# Side-chain replacements in a nanobody against a DUF7768 protein

The target was a DUF7768 domain-containing protein.

Target sequence: MQLYKTEANMIRVIVETPFKGATPEEQDANIEYARACAHDCIVNHQEAPFLSHLLYTQKGILDDAIQGERQLGIDAGLVWGTVAEATIVYTDRGVSQGMQYGILNAINANRPIFYRSLGHK

Starting nanobody, numbered sequentially along the chain: QVQLQESGGGVVGPGGSLRLACAFSGRTDSITILAWFRQTPGEERDFVAAIIVPLDLISYGDFVEGRFTITRDNAKNTVNLQMNFLKPEDTADYYCAAQTSERRRGEGFYWGQGTQVTVSS

A model of the two together, with the target as the first chain:
């Protein structure tokens, strides 16, 4: 059995979902939504998703409240963007300003953009 | 599938105004993004403005500072950029770009040929 051979025809995608909420509860809901979107990418679309706020903003990795660390997370996400084949925008919870910047970055990088909804199923 | 042609560039003094137009033809119901970019020689392309059609959202690059307005005229199949209070640093080639819903992974945006804007003292 080959553990490291690449056998899937998955494409790398940047996934745009909201993160910052008006309350901690809204922010937690955004994170759960982001997890559902990542699941949808993998399970239903054969995509390798990257969502910066499911990695870089985790406790112990980077803290947006620390000077310079917010920008480091942004820069790291942009580096992932240079190898992504598409940007997927999930719209069920609106489109935040951060998501709009992600869309504009994809346009500037000549990366195609697709819009999705998880729906109610 | 979508063809783009810019017009309206020219030479203007500081503080002046120009109106750029981008005529698009083909499948208008398939367009999901209309955007303006600019580029100066030796520099990377700068984002100017975009209309994200499925979201009915408009966004501008930070340098715009309220001076430019993007509009779409569906009857004329144009997207326009009204540029006011022009500065010498706005001198660039201005490009119209579009993404359509049928674009696939690895496919970029449709681009126009560009129109030159020169703001001279």
């Amino acid at each position: 059995m080959q553990l490291y051979k690449t056998e899937a025809n998955m494409i790398r995608v940047i996934v745009e979902t909201p993160f910052k909420g008006a309350t901690p509860e809204e922010q937690d809901a955004n994170i759960e939504y982001a997890r559902a979107c990542a699941h949808d990418c993998i399970v239903n679309h054969q995509e390798a998703p990257f969502l910066s706020h499911l990695l870089y903003t985790q406790k112990g990795i980077l803290d947006d409240a620390i000077q310079g660390e917010r920008q480091l997370g942004i820069d790291a996400g942009l580096v992932w963007g240079t190898v992504a084949e598409a940007t997927i925008v999930y719209t069920d919870r609106g489109v935040s300003q951060g998501m709009q910047y992600g869309i504009l970055n994809a346009i500037n990088a000549n990366r195609p953009i697709f819009y999705r909804s998880l729906g109610h199923k | 599938q979508v063809q783009l042609q810019e017009s309206g560039g020219g030479v203007v003094g500081p503080g002046g105004s120009l109106r750029l137009a981008c005529a698009f033809s083909g499948r208008t119901d398939s367009i999901t993004i209309l955007a303006w970019f600019r580029q100066t020689p030796g520099e990377e392309r700068d984002f100017v403005a975009a209309i994200i059609v499925p979201l009915d959202l408009i966004s501008y690059g930070d340098f715009v500072e309220g001076r430019f307005t993007i509009t779409r005229d569906n009857a004329k199949n144009t997207v326009n950029l009204q540029m006011n209070f022009l500065k010498p640093e706005d001198t660039a080639d201005y490009y119209c770009a579009a993404q359509t819903s049928e674009r696939r992974r690895g496919e970029g945006f449709y681009w126009g040929q560009g129109t030159q804007v020169t703001v001279s003292s």

All structures and binding outcomes here were predicted by computer, not measured.

## Design 1: P54L + Q99L

Leucine replaced the binder's P54 in CDR2 and Q99 in CDR3. Neither had assignable contacts, because the starting nanobody, the first baseline, could not be placed reliably on the target. P54L + Q99L gave a worse predicted binder.

The variant's placement was also uncertain, so no contact explained why the more hydrophobic loops fared poorly. The pair was dropped.

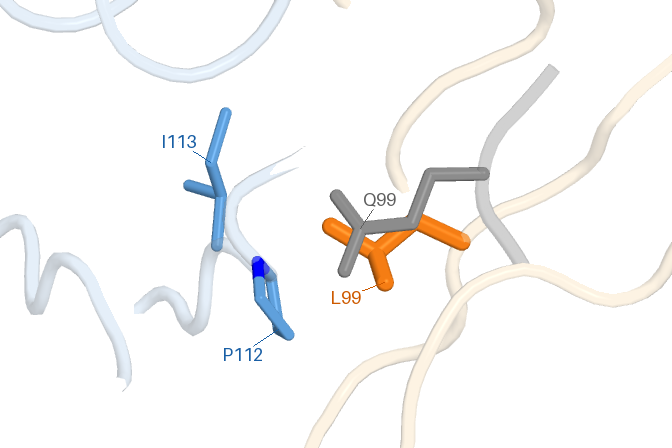
Q99L near target P112 and I113, with the old side chain in gray, the new one in orange and target residues in blue. Dashes in these pictures mark polar contacts in a single prediction; only those that persist from model to model count as bonds in the text.

## Design 2: G108L + F109L

The binder's CDR3 neighbors G108 and F109, both without defined partners, became leucines. In simulations of the complex, this variant was predicted to bind less favorably than the baseline.

No dependable binding mode emerged, and the pair was discarded. Glycine permits backbone angles that leucine disfavors, so the loop may have lost a useful shape.

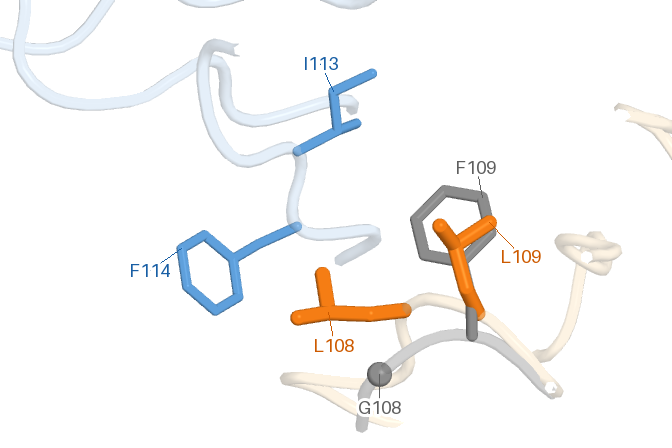
G108L + F109L near target I113 and F114, with the old binder superimposed on the new pose.

## Design 3: I52F + R103F

Phenylalanine replaced binder residues I52 in CDR2 and R103 in CDR3, whose contacts were unknown. Against the target, the variant was predicted to perform worse than the baseline.

Aromatic rings can bury considerable surface, but these found no reliable site. The cause of the decline was unresolved, and neither was kept.

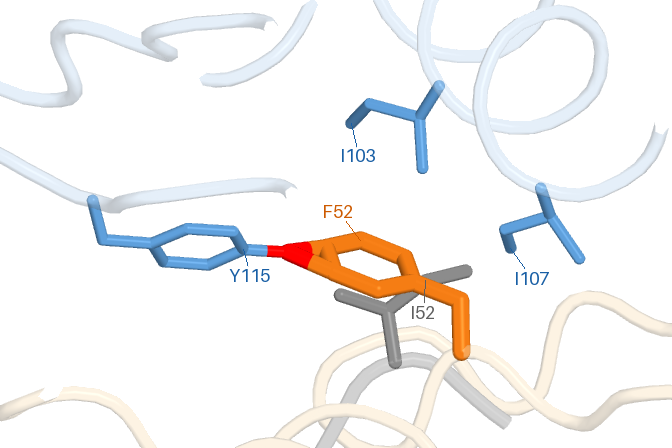
I52F beside target I103, I107 and Y115.

## Design 4: I52Q + L55I

In the binder's still unplaced CDR2, I52 became polar glutamine and L55 became its isomer, isoleucine. Computed binding after I52Q + L55I was worse than that of the baseline.

The complex remained poorly defined, and the baseline stood. A loss of hydrophobic surface at position 52 was one possible cause.

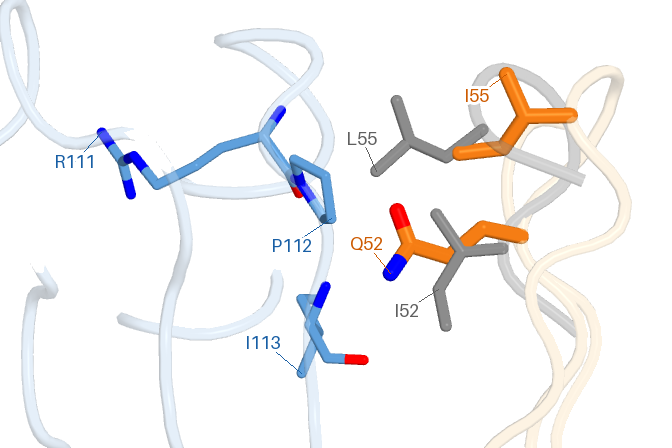
I52Q + L55I near target R111, P112 and I113, with the old binder overlaid on the new pose.

## Design 5: L57I + F109H

This design moved the branch point of binder L57 in CDR2 and gave F109 in CDR3 a smaller, more polar ring. Neither had established contacts. The predicted affinity trailed that of the baseline.

Without a trustworthy arrangement of the two proteins, the loss could not be traced to either replacement. Both were set aside.

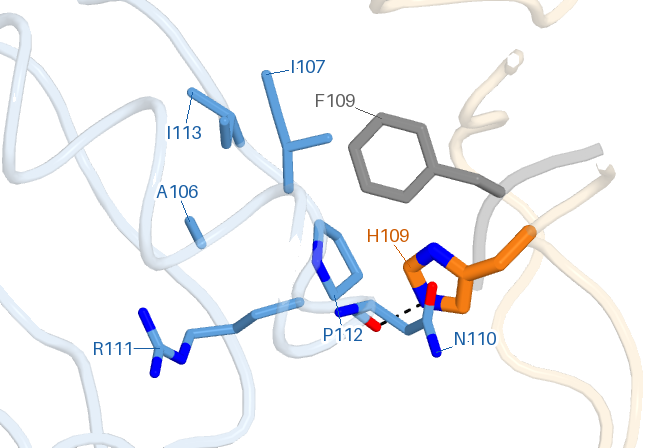
F109H among target A106, I107 and N110 to I113.

## Design 6: Q99T + R105G

The binder's CDR3 residues Q99 and R105, with no known partners, were cut back to threonine and glycine. With these replacements, the nanobody was expected to bind more loosely than the baseline.

Its position stayed uncertain, and the pair was dropped. Removing the positive charge at 105 was not enough to help, at least alongside Q99T.

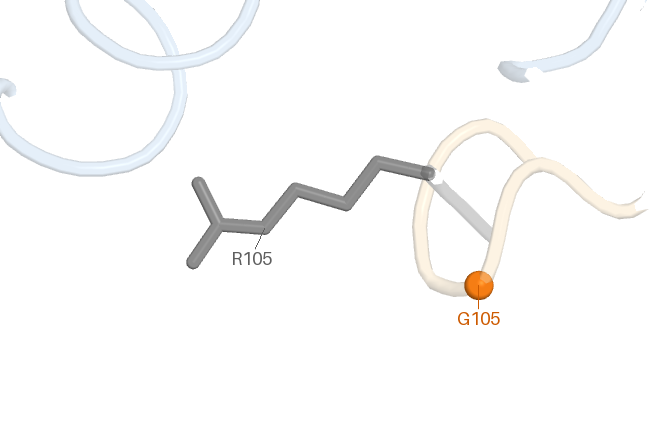
R105G, with the old binder superimposed on the new pose and no target residue near enough to draw.

## Design 7: Q99V + F109V

Valine replaced binder Q99 and F109 in CDR3, where contacts were still undefined. The prediction for Q99V + F109V was a worse binder, leaving the baseline unchanged.

No reliable interface appeared. Valine offers neither glutamine's hydrogen-bonding amide nor phenylalanine's broad face, and either loss might have mattered.

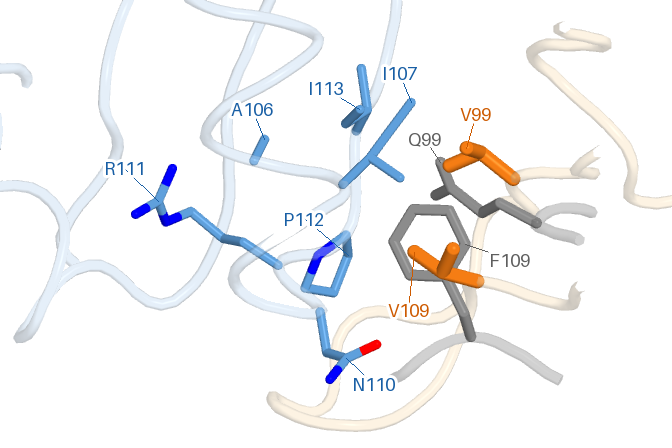
Q99V + F109V near target A106, I107 and N110 to I113.

## Design 8: R103T + G108L

In the binder's CDR3, R103 lost its charge and G108 gained a bulky side chain. Neither had a known role at the interface. In the modelled complex, the variant's computed binding was less favorable than the baseline's.

It too lacked a settled orientation and was discarded. The result fitted a preference for glycine at 108, as in design 2, without isolating it.

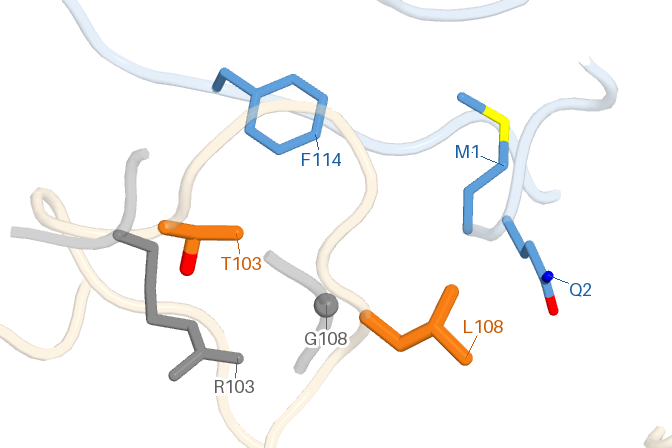
R103T + G108L near target M1, Q2 and F114, with the old binder overlaid on the new pose.

## Design 9: I58L + F109S

Binder I58 in CDR2 became leucine and F109 in CDR3 became small, polar serine, again with no prior contacts to compare. The variant performed worse than the baseline in the prediction.

Its contacts could not be assigned, and it was not kept. Losing the aromatic ring was the larger chemical change, although I58L could also have contributed.

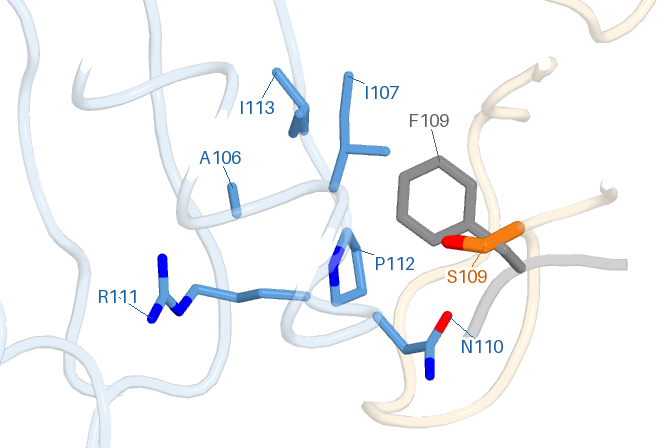
F109S among target A106, I107 and N110 to I113.

## Design 10: L55V + L57V

The binder's CDR2 leucines L55 and L57, whose partners were undetermined, were shortened to valine. Predicted binding after L55V + L57V was worse than that of the baseline.

Shorter side chains may have reached the target less easily, but the structure was too uncertain to show this. The starting sequence remained the baseline.

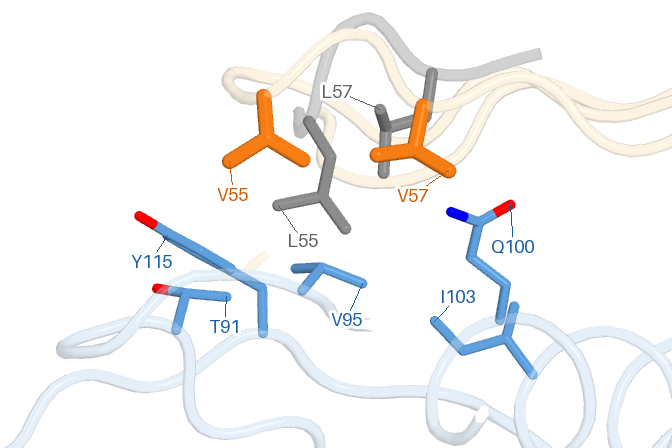
L55V + L57V near target T91, V95, Q100, I103 and Y115.

## Design 11: R104D + R105Y

The adjacent arginines R104 and R105 in the binder's CDR3, neither with assignable contacts, became aspartate and tyrosine. The predicted affinity conferred by R104D + R105Y far exceeded that of the baseline, and this design became the new baseline.

The nanobody now took up a defined position. Its Y105 lay against target I11, E47, A86 and F114 and formed hydrogen bonds with target E47 and R116. Binder D104 only grazed target P112 and F114.

Tyrosine probably suited this mixed site because its ring could cover nonpolar surface while its hydroxyl engaged charged groups. However, the replacements came together, so D104 and the loop's reduced positive charge may have shared in the gain.

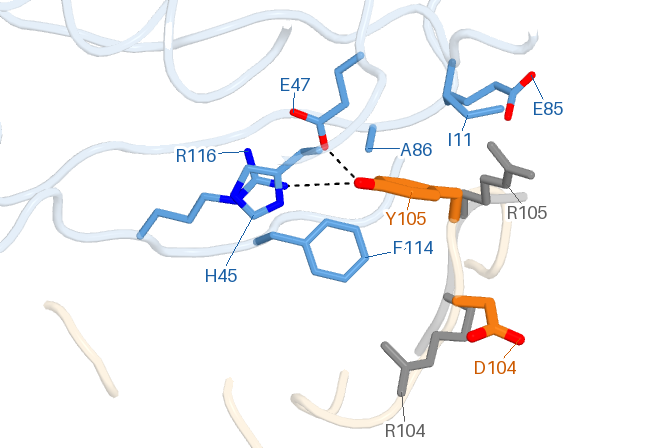
R104D + R105Y with target I11, H45, E47, E85, A86, F114 and R116.

## Design 12: G108A + F109H

Alanine and histidine replaced binder G108 and F109 in CDR3. G108 had brushed target N110, while F109 had rested on target I107 and N110, with a backbone hydrogen bond to the latter. With G108A + F109H, the nanobody was predicted to bind far more loosely than the baseline.

The defined binding mode disappeared, and the pair was rejected. Histidine may have matched the nonpolar target I107 poorly, or alanine may have distorted the loop.

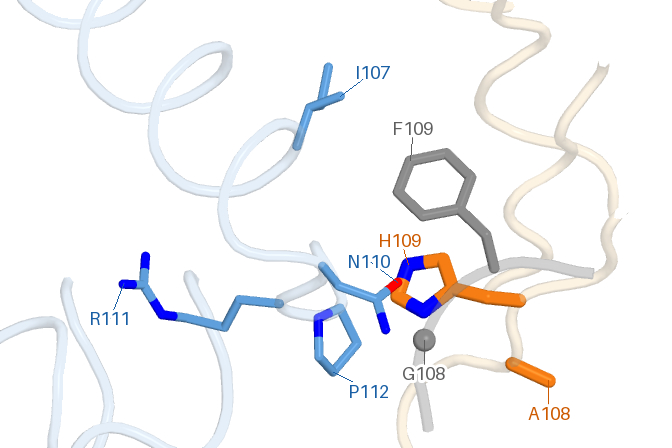
G108A + F109H near target I107, N110, R111 and P112, with the variant superimposed on the earlier pose.

## Design 13: T32L + I52L

Leucine replaced binder T32 in CDR1, which had lightly contacted target Y115, and I52 in CDR2, which had nestled against target I103, I107 and Y115. The result was a far worse predicted binder, and the baseline was retained.

The variant could not be positioned reliably. Leucine and isoleucine share a size but branch differently, which can spoil a close fit. Added bulk at position 32 was another plausible cause.

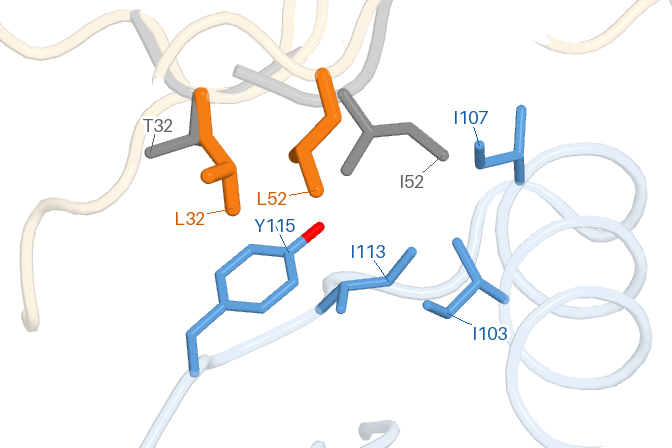
T32L + I52L near target I103, I107, I113 and Y115, with the variant overlaid on the earlier pose.

## Design 14: Y105R + F109W

In CDR3, binder Y105 reverted to arginine and F109 grew to tryptophan. Y105 had occupied the site around target I11, E47 and F114, and F109 had covered target I107 and N110. In simulations, the variant was predicted to bind far less favorably than the baseline.

No dependable interface remained, and neither replacement was kept. Arginine might have been repelled by target R116 despite the nearby acidic E47, or tryptophan might have been too large. Binder D104, still present, did not preserve the binding mode.

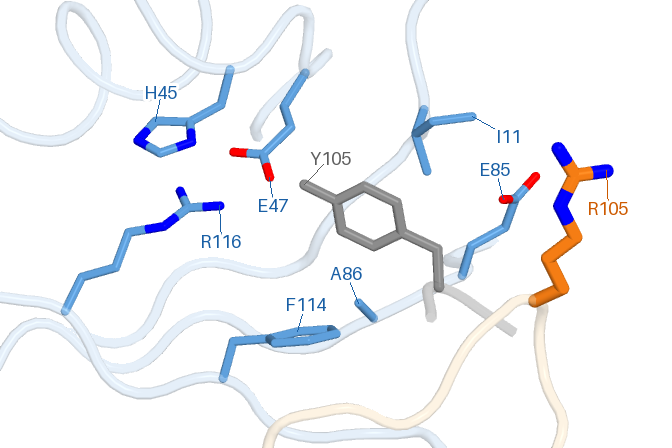
Y105R near target I11, E47, A86, F114 and R116, with the variant superimposed on the earlier pose.

## Design 15: D29S + P54I

Serine replaced binder D29 in CDR1, which had no persistent target contact, and isoleucine replaced P54 in CDR2, which had leaned on target Y115. Predicted binding after D29S + P54I was better than that of the baseline, and both replacements were carried forward.

Binder I54 still met target Y115, and S29 had no lasting partner. Elsewhere, binder Y105 gained contact with target V13, while binder I33 lost target I113 and binder I52 lost target Y115.

Isoleucine may have fitted the aromatic ring better or freed the backbone from proline's constraint, and removing the charge at 29 may also have mattered. The contacts alone did not explain the gain.

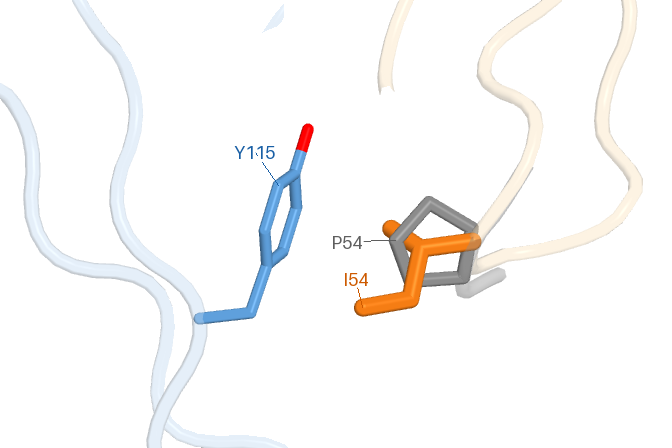
P54I beside target Y115.

## Design 16: I33M + Y105L

Methionine replaced binder I33 in CDR1, which had touched target I107. Leucine replaced binder Y105 in CDR3, which had contacted target I11, V13, E47, A86 and F114 and hydrogen-bonded to E47. The computed affinity fell far behind that of the baseline, and the pair was dropped.

M33 still reached target I107, but L105 retained only target I11. Binder R103 now lay against target F114 and formed a salt bridge with target E47, close to the like charge of target R116. Hydrogen bonds from binder Q99 and G106 to the target backbone at R111 and E85, respectively, were lost.

Leucine, lacking tyrosine's reach and hydroxyl, probably let CDR3 rearrange, though an effect of I33M could not be excluded. The new salt bridge did not make up the difference.

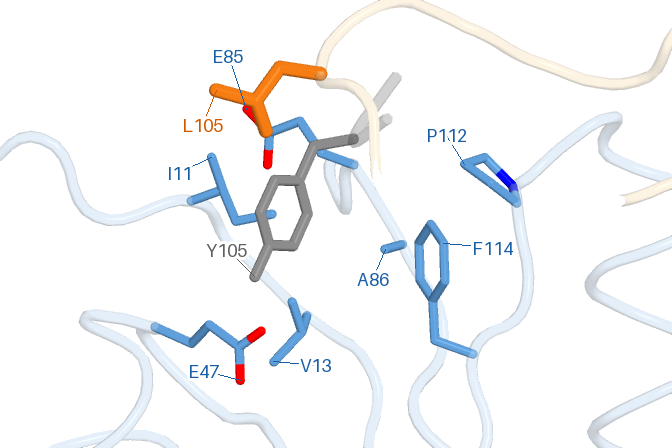
Y105L with target I11, V13, E47, E85, A86, P112 and F114.

## Design 17: L55F + Y105R

Phenylalanine replaced binder L55 in CDR2, which had sat against target V95 and Y115. Arginine replaced binder Y105, the CDR3 residue in the site around target I11, E47 and F114. With this pair, the nanobody was expected to bind far more loosely than the baseline.

F55 kept leucine's partners and added target T91, and binder Q99 gained packing against target I113. However, R105 made no sustained contact, and the backbone hydrogen bond between binder G106 and target E85 disappeared. Losing the tyrosine probably outweighed any added packing, consistent with designs 14 and 16. Neither replacement was adopted.

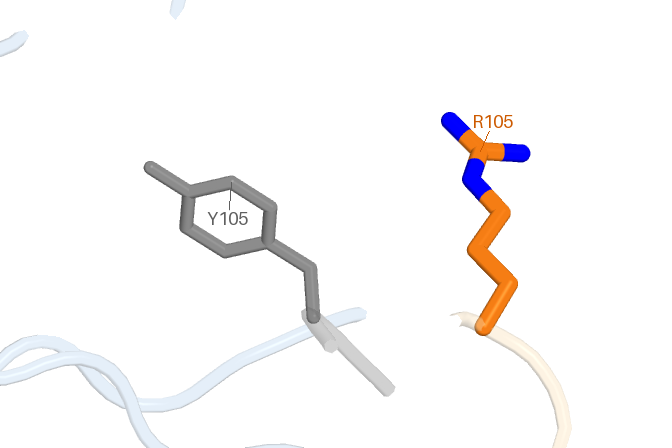
Y105R, with the old binder overlaid on the new pose and no target residue near enough to draw.

## What the predictions favored

The best sequence was design 15, carrying D29S + P54I + R104D + R105Y. It was predicted to bind far better than the starting nanobody, with moderate confidence in its modelled interface.

Final sequence: QVQLQESGGGVVGPGGSLRLACAFSGRTSSITILAWFRQTPGEERDFVAAIIVILDLISYGDFVEGRFTITRDNAKNTVNLQMNFLKPEDTADYYCAAQTSERDYGEGFYWGQGTQVTVSS

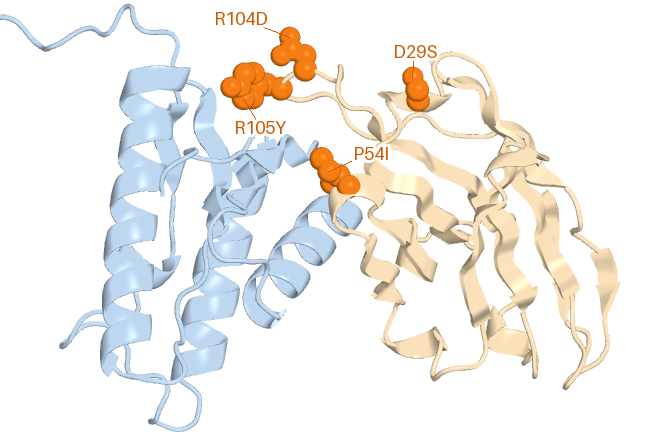
The whole final complex, with the target in pale blue, the binder in pale orange and side chains that differ from the start as orange spheres.

In the binder's CDR3, the predictions favored tyrosine at 105, introduced together with D104. It covered target I11, V13, A86 and F114 while hydrogen-bonding to target E47. Binder Q99 bonded to the target backbone at R111 and I113, and the backbone of binder G106 paired with that of target E85. Binder F109, next to G108, supplied a nonpolar ring against target I107 and N110.

The rest of the modelled interface relied on hydrophobic binder side chains. I33, I52 and L57, with framework residues F37 and F47, lined the helical target surface formed by Q100, I103, L104, I107 and N108. The binder's aliphatic I54 and L55 met target Y115, and L55 also reached target V95.

Because replacements always came in pairs, each single-position preference remained an inference. The predictions disfavored designs with arginine or leucine in place of binder Y105, with larger residues at G108, or with any tested replacement of I52, L55, L57, Q99 or F109. They favored keeping those close-fitting hydrophobic residues and backbone-binding groups, with a side chain at 105 that was both aromatic and able to form hydrogen bonds.